Mutating an antibody Fv against a Lar family restriction alleviation protein

The starting design is an antibody Fv with no reliably predicted seat on its target, a bacterial restriction alleviation protein of the Lar family. Every structure and every effect here comes from computing and comparing predicted complexes, and none is measured.

The target sequence is MDILESCPFCGSQHAKSSEVDIGGWMVECMDCHATGPMGRTEALSVTAWNRRHRQTPVHSQSVATAA

The starting Fv is VH: QVQLVQSGAEVKKPGSSVKVSCKASGGTPKTYRFGWVRQAPGQGLEWVGSVHARMDMTNYARKFQGRVTITADKSSNIAYMELTSLRFEDTAVYYCARTELIVVIIRKSSQMTYEDVWGQGTTVTVSS VL: QSALTQPPSASGSPGQSVTISCTGTYNDIGLGDPLSWYQQHAGKVPKLMIFEVNNRPSGVPDRFSGSKSGNTASLTVSGLQAEDEADYYCSSRDYNNHVWVFGGGTKLTVL

HC and LC mark the binder's heavy and light chains, each numbered sequentially rather than by an antibody scheme. Each mutant is made from the running best and compared with it.

HC Y32F and R33L in CDR-H1, with LC L31R in CDR-L1, are a predicted loss for binding. They remove a hydroxyl and move a positive charge from one loop to another, but neither design docks convincingly, so no contact explains the result.

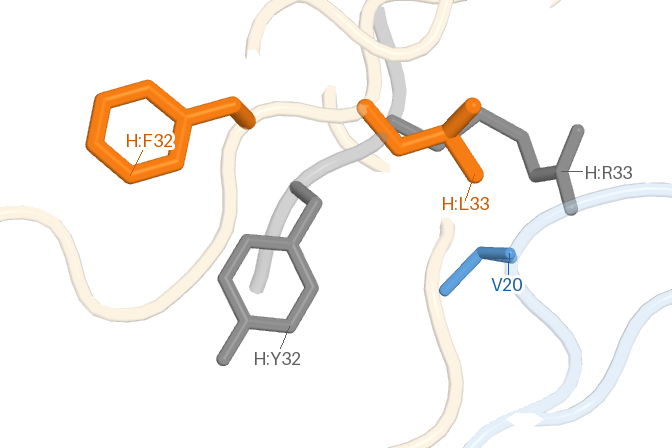
HC R33L and Y32F are shown near target V20, with the old binder laid onto the new pose, old side chains gray, new ones orange and target residues blue. Only one of the repeated predictions is pictured each time, with dashes for its possible hydrogen bonds; the text goes by what most predictions agree on, which may be fewer bonds.

For HC M57R in CDR-H2 and I102N in CDR-H3, the computed verdict is an impaired binder. Two hydrophobic side chains become polar, and the placement remains too uncertain to interpret.

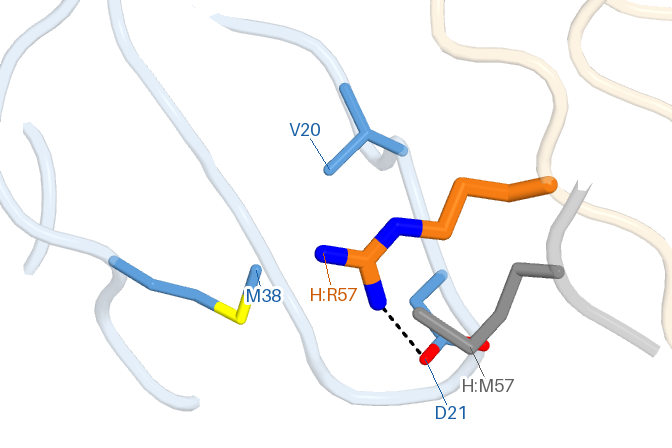
HC M57R is shown with target V20, D21 and M38.

HC R54V in CDR-H2 and LC R93V in CDR-L3 have an unfavorable predicted effect on binding. Both arginines give way to short nonpolar side chains, again without a dependable pose to read. The starting design remains the running best.

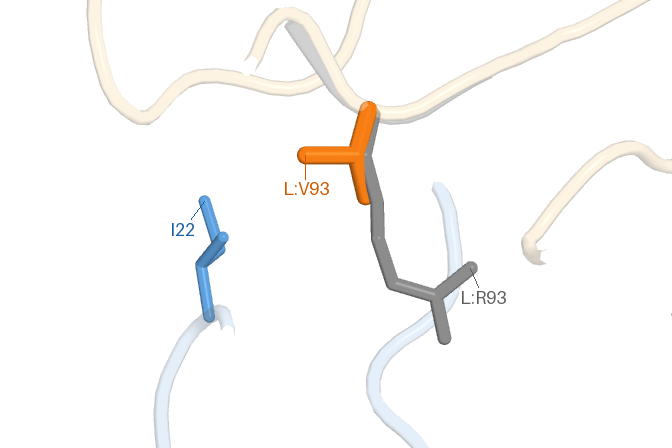
LC R93V is shown near target I22, with the old binder laid onto the new pose.

With HC S110R in CDR-H3 and LC H98R in CDR-L3, the Fv is predicted to rank far above the running best as a binder. It now settles into a defined position. HC R110 forms a salt bridge with E42 on a target helix and rests against target M1, while LC R98 pairs with D21 on a target strand. Two long cationic side chains reaching separate carboxylates plausibly fix the orientation, though neither can be credited alone. Both are carried forward.

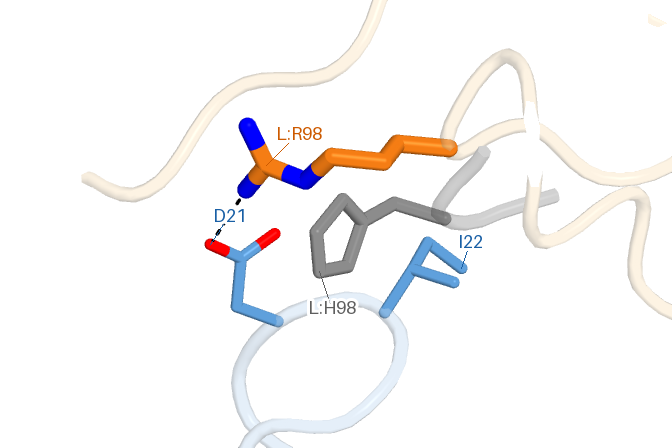
LC H98R is shown with target D21 and I22.

HC M55F in CDR-H2, with HC L101F and V103N in CDR-H3, is modelled as destabilizing for binding. HC F55 keeps the methionine's contacts with target V20 and M26, and HC F101 only grazes target W25. HC N103 retains the backbone hydrogen bond to target S17 and adds a hydrogen bond to target E42. Nearby, HC I102 gains target S18 and HC R110 loses target M1. The new bond may not repay the cost of desolvating an amide, but the contacts give no clear cause.

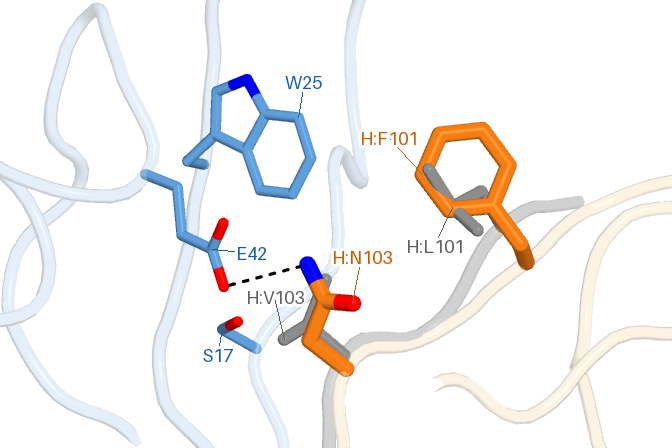
HC V103N and L101F are shown with target S17, W25 and E42.

Following HC M57I and R110N, predicted affinity decreases relative to the running best. HC residue 57 stays against target D21 and trades target M38 for V20. HC N110 hydrogen-bonds to the backbone of target D2 and L4 and lies against I3 and L4, but the salt bridge to target E42 is gone. LC E52 also comes close to that carboxylate, so losing the compensating positive charge is a likely cost.

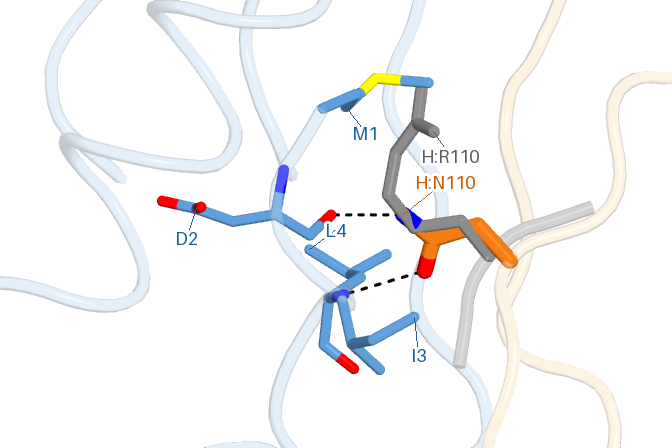
HC R110N is shown with target M1, D2, I3 and L4, with the old binder laid onto the new pose.

HC V104M, R107T and K108T, all in CDR-H3, are a large predicted loss for binding. Beforehand, HC R107 lies against target Q13, HC K108 brushes target I3, and HC V104 skims target A15, K16 and M30. Afterwards the Fv has no reliable placement. Such modest contacts hardly explain this, though removing two positive charges or disturbing the loop's shape might.

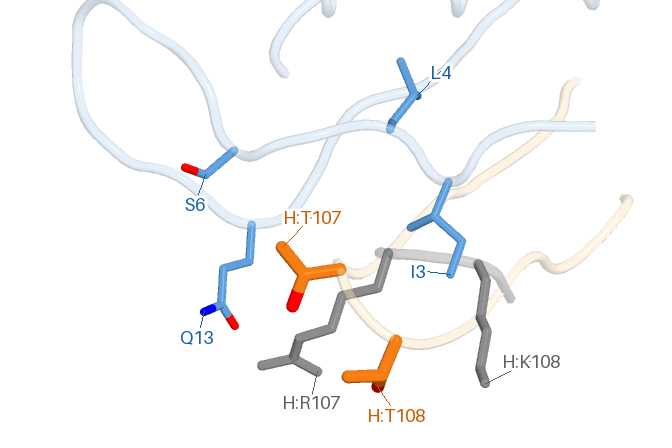
HC R107T and K108T are shown with target I3, L4, S6 and Q13.

For HC I102L and I106L in CDR-H3, the verdict is a binder predicted to be impaired. HC residue 102 shifts from target K16 to S18, while HC residue 106 stays on target H14. Further off, HC M55 loses target M26, LC Y95 loses target I22, and LC E52 approaches the like charge of target E42. Beta-branched side chains may help keep this loop extended along the target strand.

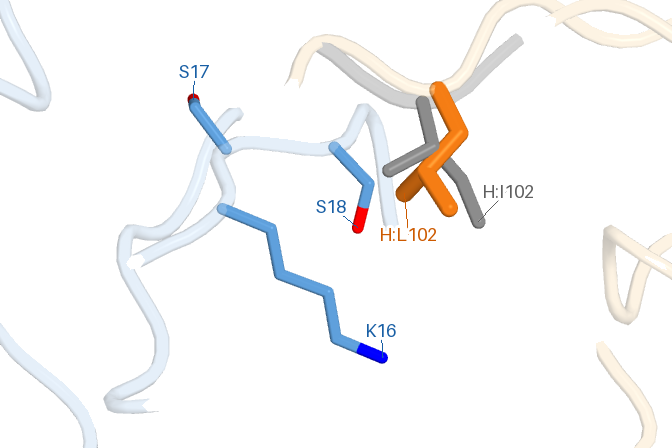
HC I102L is shown with target K16, S17 and S18.

The computed effect of HC R54P and LC R93P on binding is unfavorable. HC R54 forms a salt bridge with target E28 and a hydrogen bond to the backbone of target H33, while LC R93 pairs with target E19 and leans on I22. The prolines keep only a glancing touch on target I22, and HC M55 loses target V20. The missing charge pairs are the likely cause, perhaps compounded by proline's constraint on the backbone.

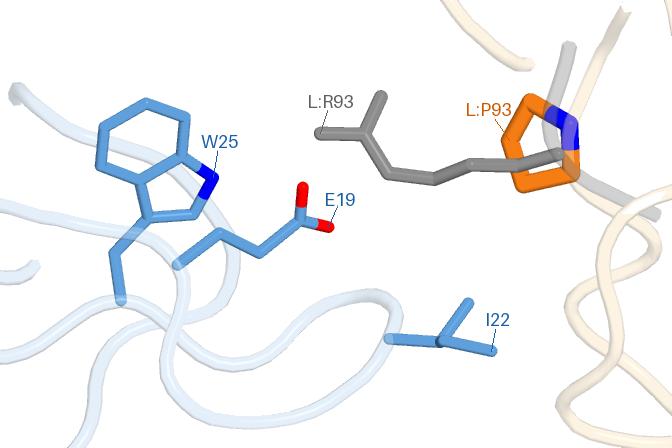
LC R93P is shown with target E19, I22 and W25.

With HC H52F in CDR-H2 and LC W100F in CDR-L3, the Fv is expected to rank below the running best as a binder. HC F52 sits on target V20 as the histidine does, and LC F100 meets target I22 more fully than the tryptophan. These contacts do not account for the decline.

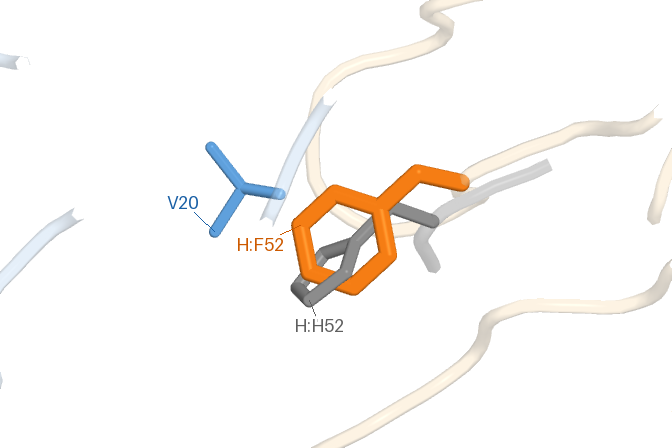
HC H52F is shown with target V20.

HC L101H in CDR-H3 with LC V99W in CDR-L3 is modelled as stabilizing for binding. Neither position does much directly: before and after, HC residue 101 just reaches target W25 and LC residue 99 just reaches target I22. The gains lie elsewhere, as HC Y32 hydrogen-bonds to target K16, and both HC Y32 and I102 settle against target S18. This suggests that the pair helps neighboring residues seat themselves. Both mutations are kept.

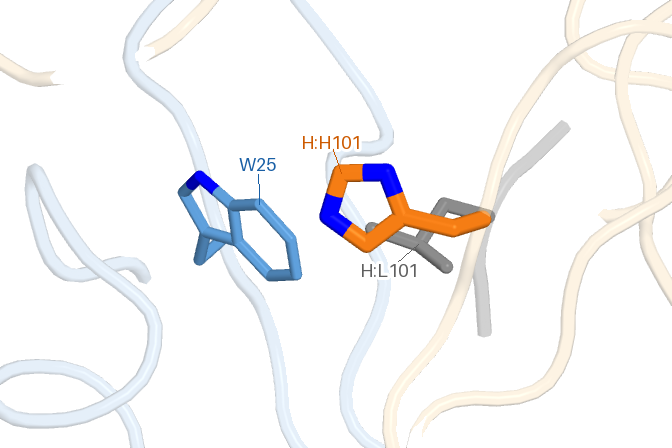
HC L101H is shown with target W25.

After HC R33Y and H52F, predicted affinity falls far below that of the running best. HC R33 hydrogen-bonds to the backbone of target E19 and V20, and HC H52 now bonds to target S18 while touching V20. The mutant no longer docks with any certainty. Phenylalanine cannot make the histidine's hydrogen bond, and tyrosine is a poor substitute for arginine's several donors, so the polar match to this strand probably fails.

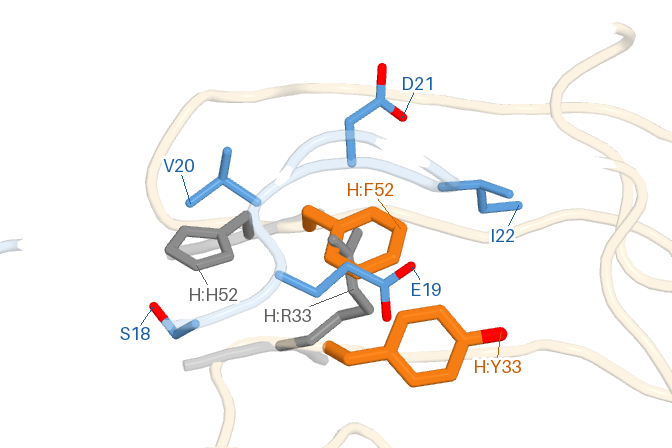
HC H52F and R33Y are shown with target S18, E19, V20, D21 and I22.

HC R33M with R110Y is a large computed loss for binding. The mutations remove the donors to the backbone of target E19 and V20 and the charge paired with target E42, and the pose again becomes uncertain. Both arginines look important, although their shares cannot be separated.

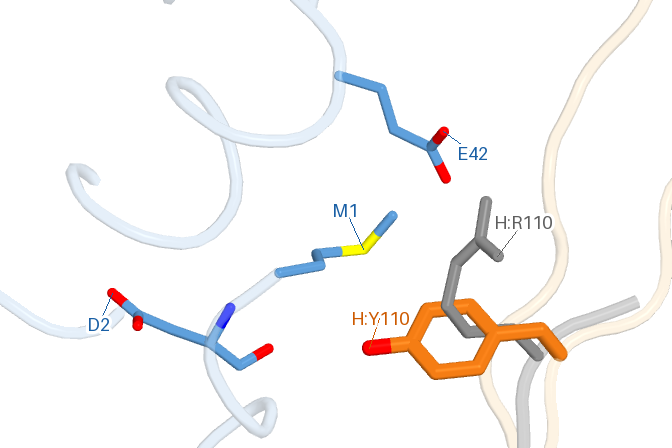
HC R110Y is shown with target M1, D2 and E42.

For HC E100D in CDR-H3 and LC W100E in CDR-L3, the predicted verdict is an improved binder. HC E100 sits close to the like charge of target E19, and the shorter aspartate hardly reaches it, which may ease repulsion. LC E100 gives up most of the tryptophan's contact with target I22, but framework HC W47 now packs there. LC Y95 gains contact with target E19 and a hydrogen bond to target W25, while HC Y32 and I102 lose packing on target S18 and K16, respectively. Both mutations are carried forward.

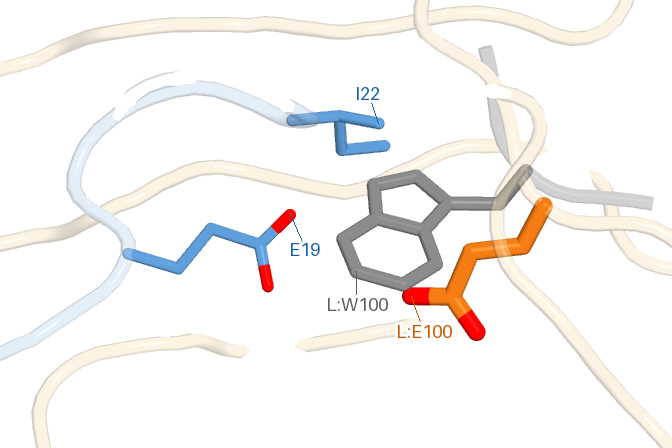
LC W100E is shown with target E19 and I22.

HC I106T in CDR-H3, with LC G30E and L31Y in CDR-L1, has a favorable predicted effect on binding. HC T106, still beta-branched, stays on target H14. Neither new LC residue makes a steady contact, and the leucine's faint touch on target R40 disappears. Elsewhere, HC Y32 packs against target S18, HC H52 hydrogen-bonds to it, and HC H101 closes onto target W25. HC R107 loses a backbone bond to target Q13, and HC R110 leaves target M1. The benefit appears indirect, and all three mutations are kept.

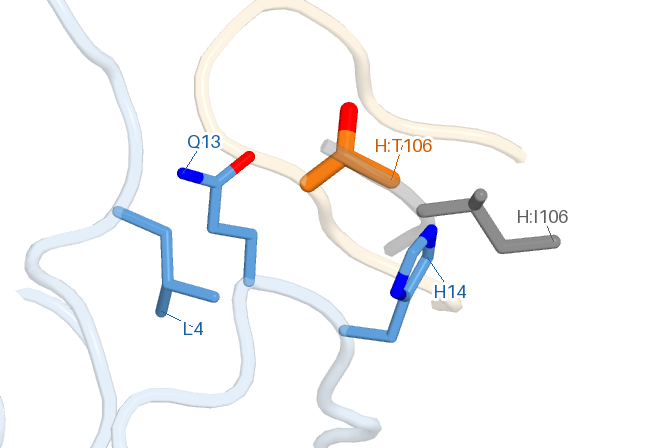
HC I106T is shown with target L4, Q13 and H14.

This last mutant is the best overall, with a confidently modelled interface and far better predicted binding than the start. It carries HC E100D, L101H, I106T and S110R, and LC G30E, L31Y, H98R, V99W and W100E.

Its sequence is VH: QVQLVQSGAEVKKPGSSVKVSCKASGGTPKTYRFGWVRQAPGQGLEWVGSVHARMDMTNYARKFQGRVTITADKSSNIAYMELTSLRFEDTAVYYCARTDHIVVITRKSRQMTYEDVWGQGTTVTVSS VL: QSALTQPPSASGSPGQSVTISCTGTYNDIEYGDPLSWYQQHAGKVPKLMIFEVNNRPSGVPDRFSGSKSGNTASLTVSGLQAEDEADYYCSSRDYNNRWEVFGGGTKLTVL

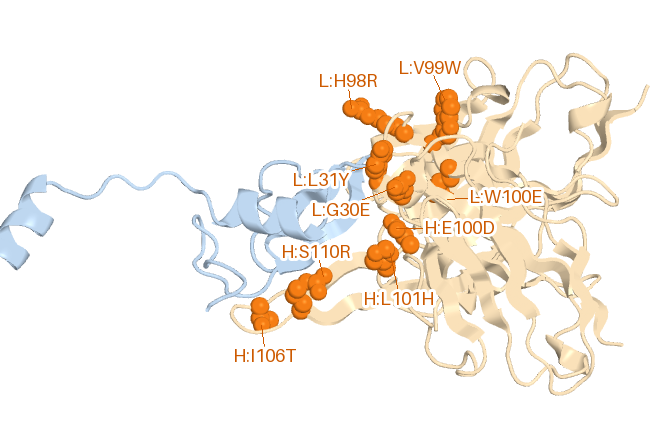
The whole final complex is shown with the target pale blue, the binder pale orange and the side chains that differ from the start as orange spheres.

Against this target, the predictions favor long positive side chains facing the exposed carboxylates. HC R110 pairs with target E42, LC R98 with target D21, LC R93 with target E19, HC R54 with target E28, and HC R107 and K108 with target D2. Along the target strand they favor side chains that can hydrogen-bond: HC Y32 to target K16, HC H52 to target S18 and HC R33 to the backbone of target E19.

They also favor a CDR-H3 rich in beta-branched residues, with HC V103 and I105 pairing backbone to backbone with target S17 and A15, and HC I102 and T106 packing alongside. Nonpolar surfaces complete the site, with HC M55 and M57 on target V20, and HC W47 and LC Y95 on target I22.

Since every mutant combines mutations, the warnings for single positions are inferences. The predictions argue against removing the interface arginines, placing phenylalanine at HC 52, exchanging the CDR-H3 isoleucines for leucines, and crowding acidic side chains against target E19 or E42.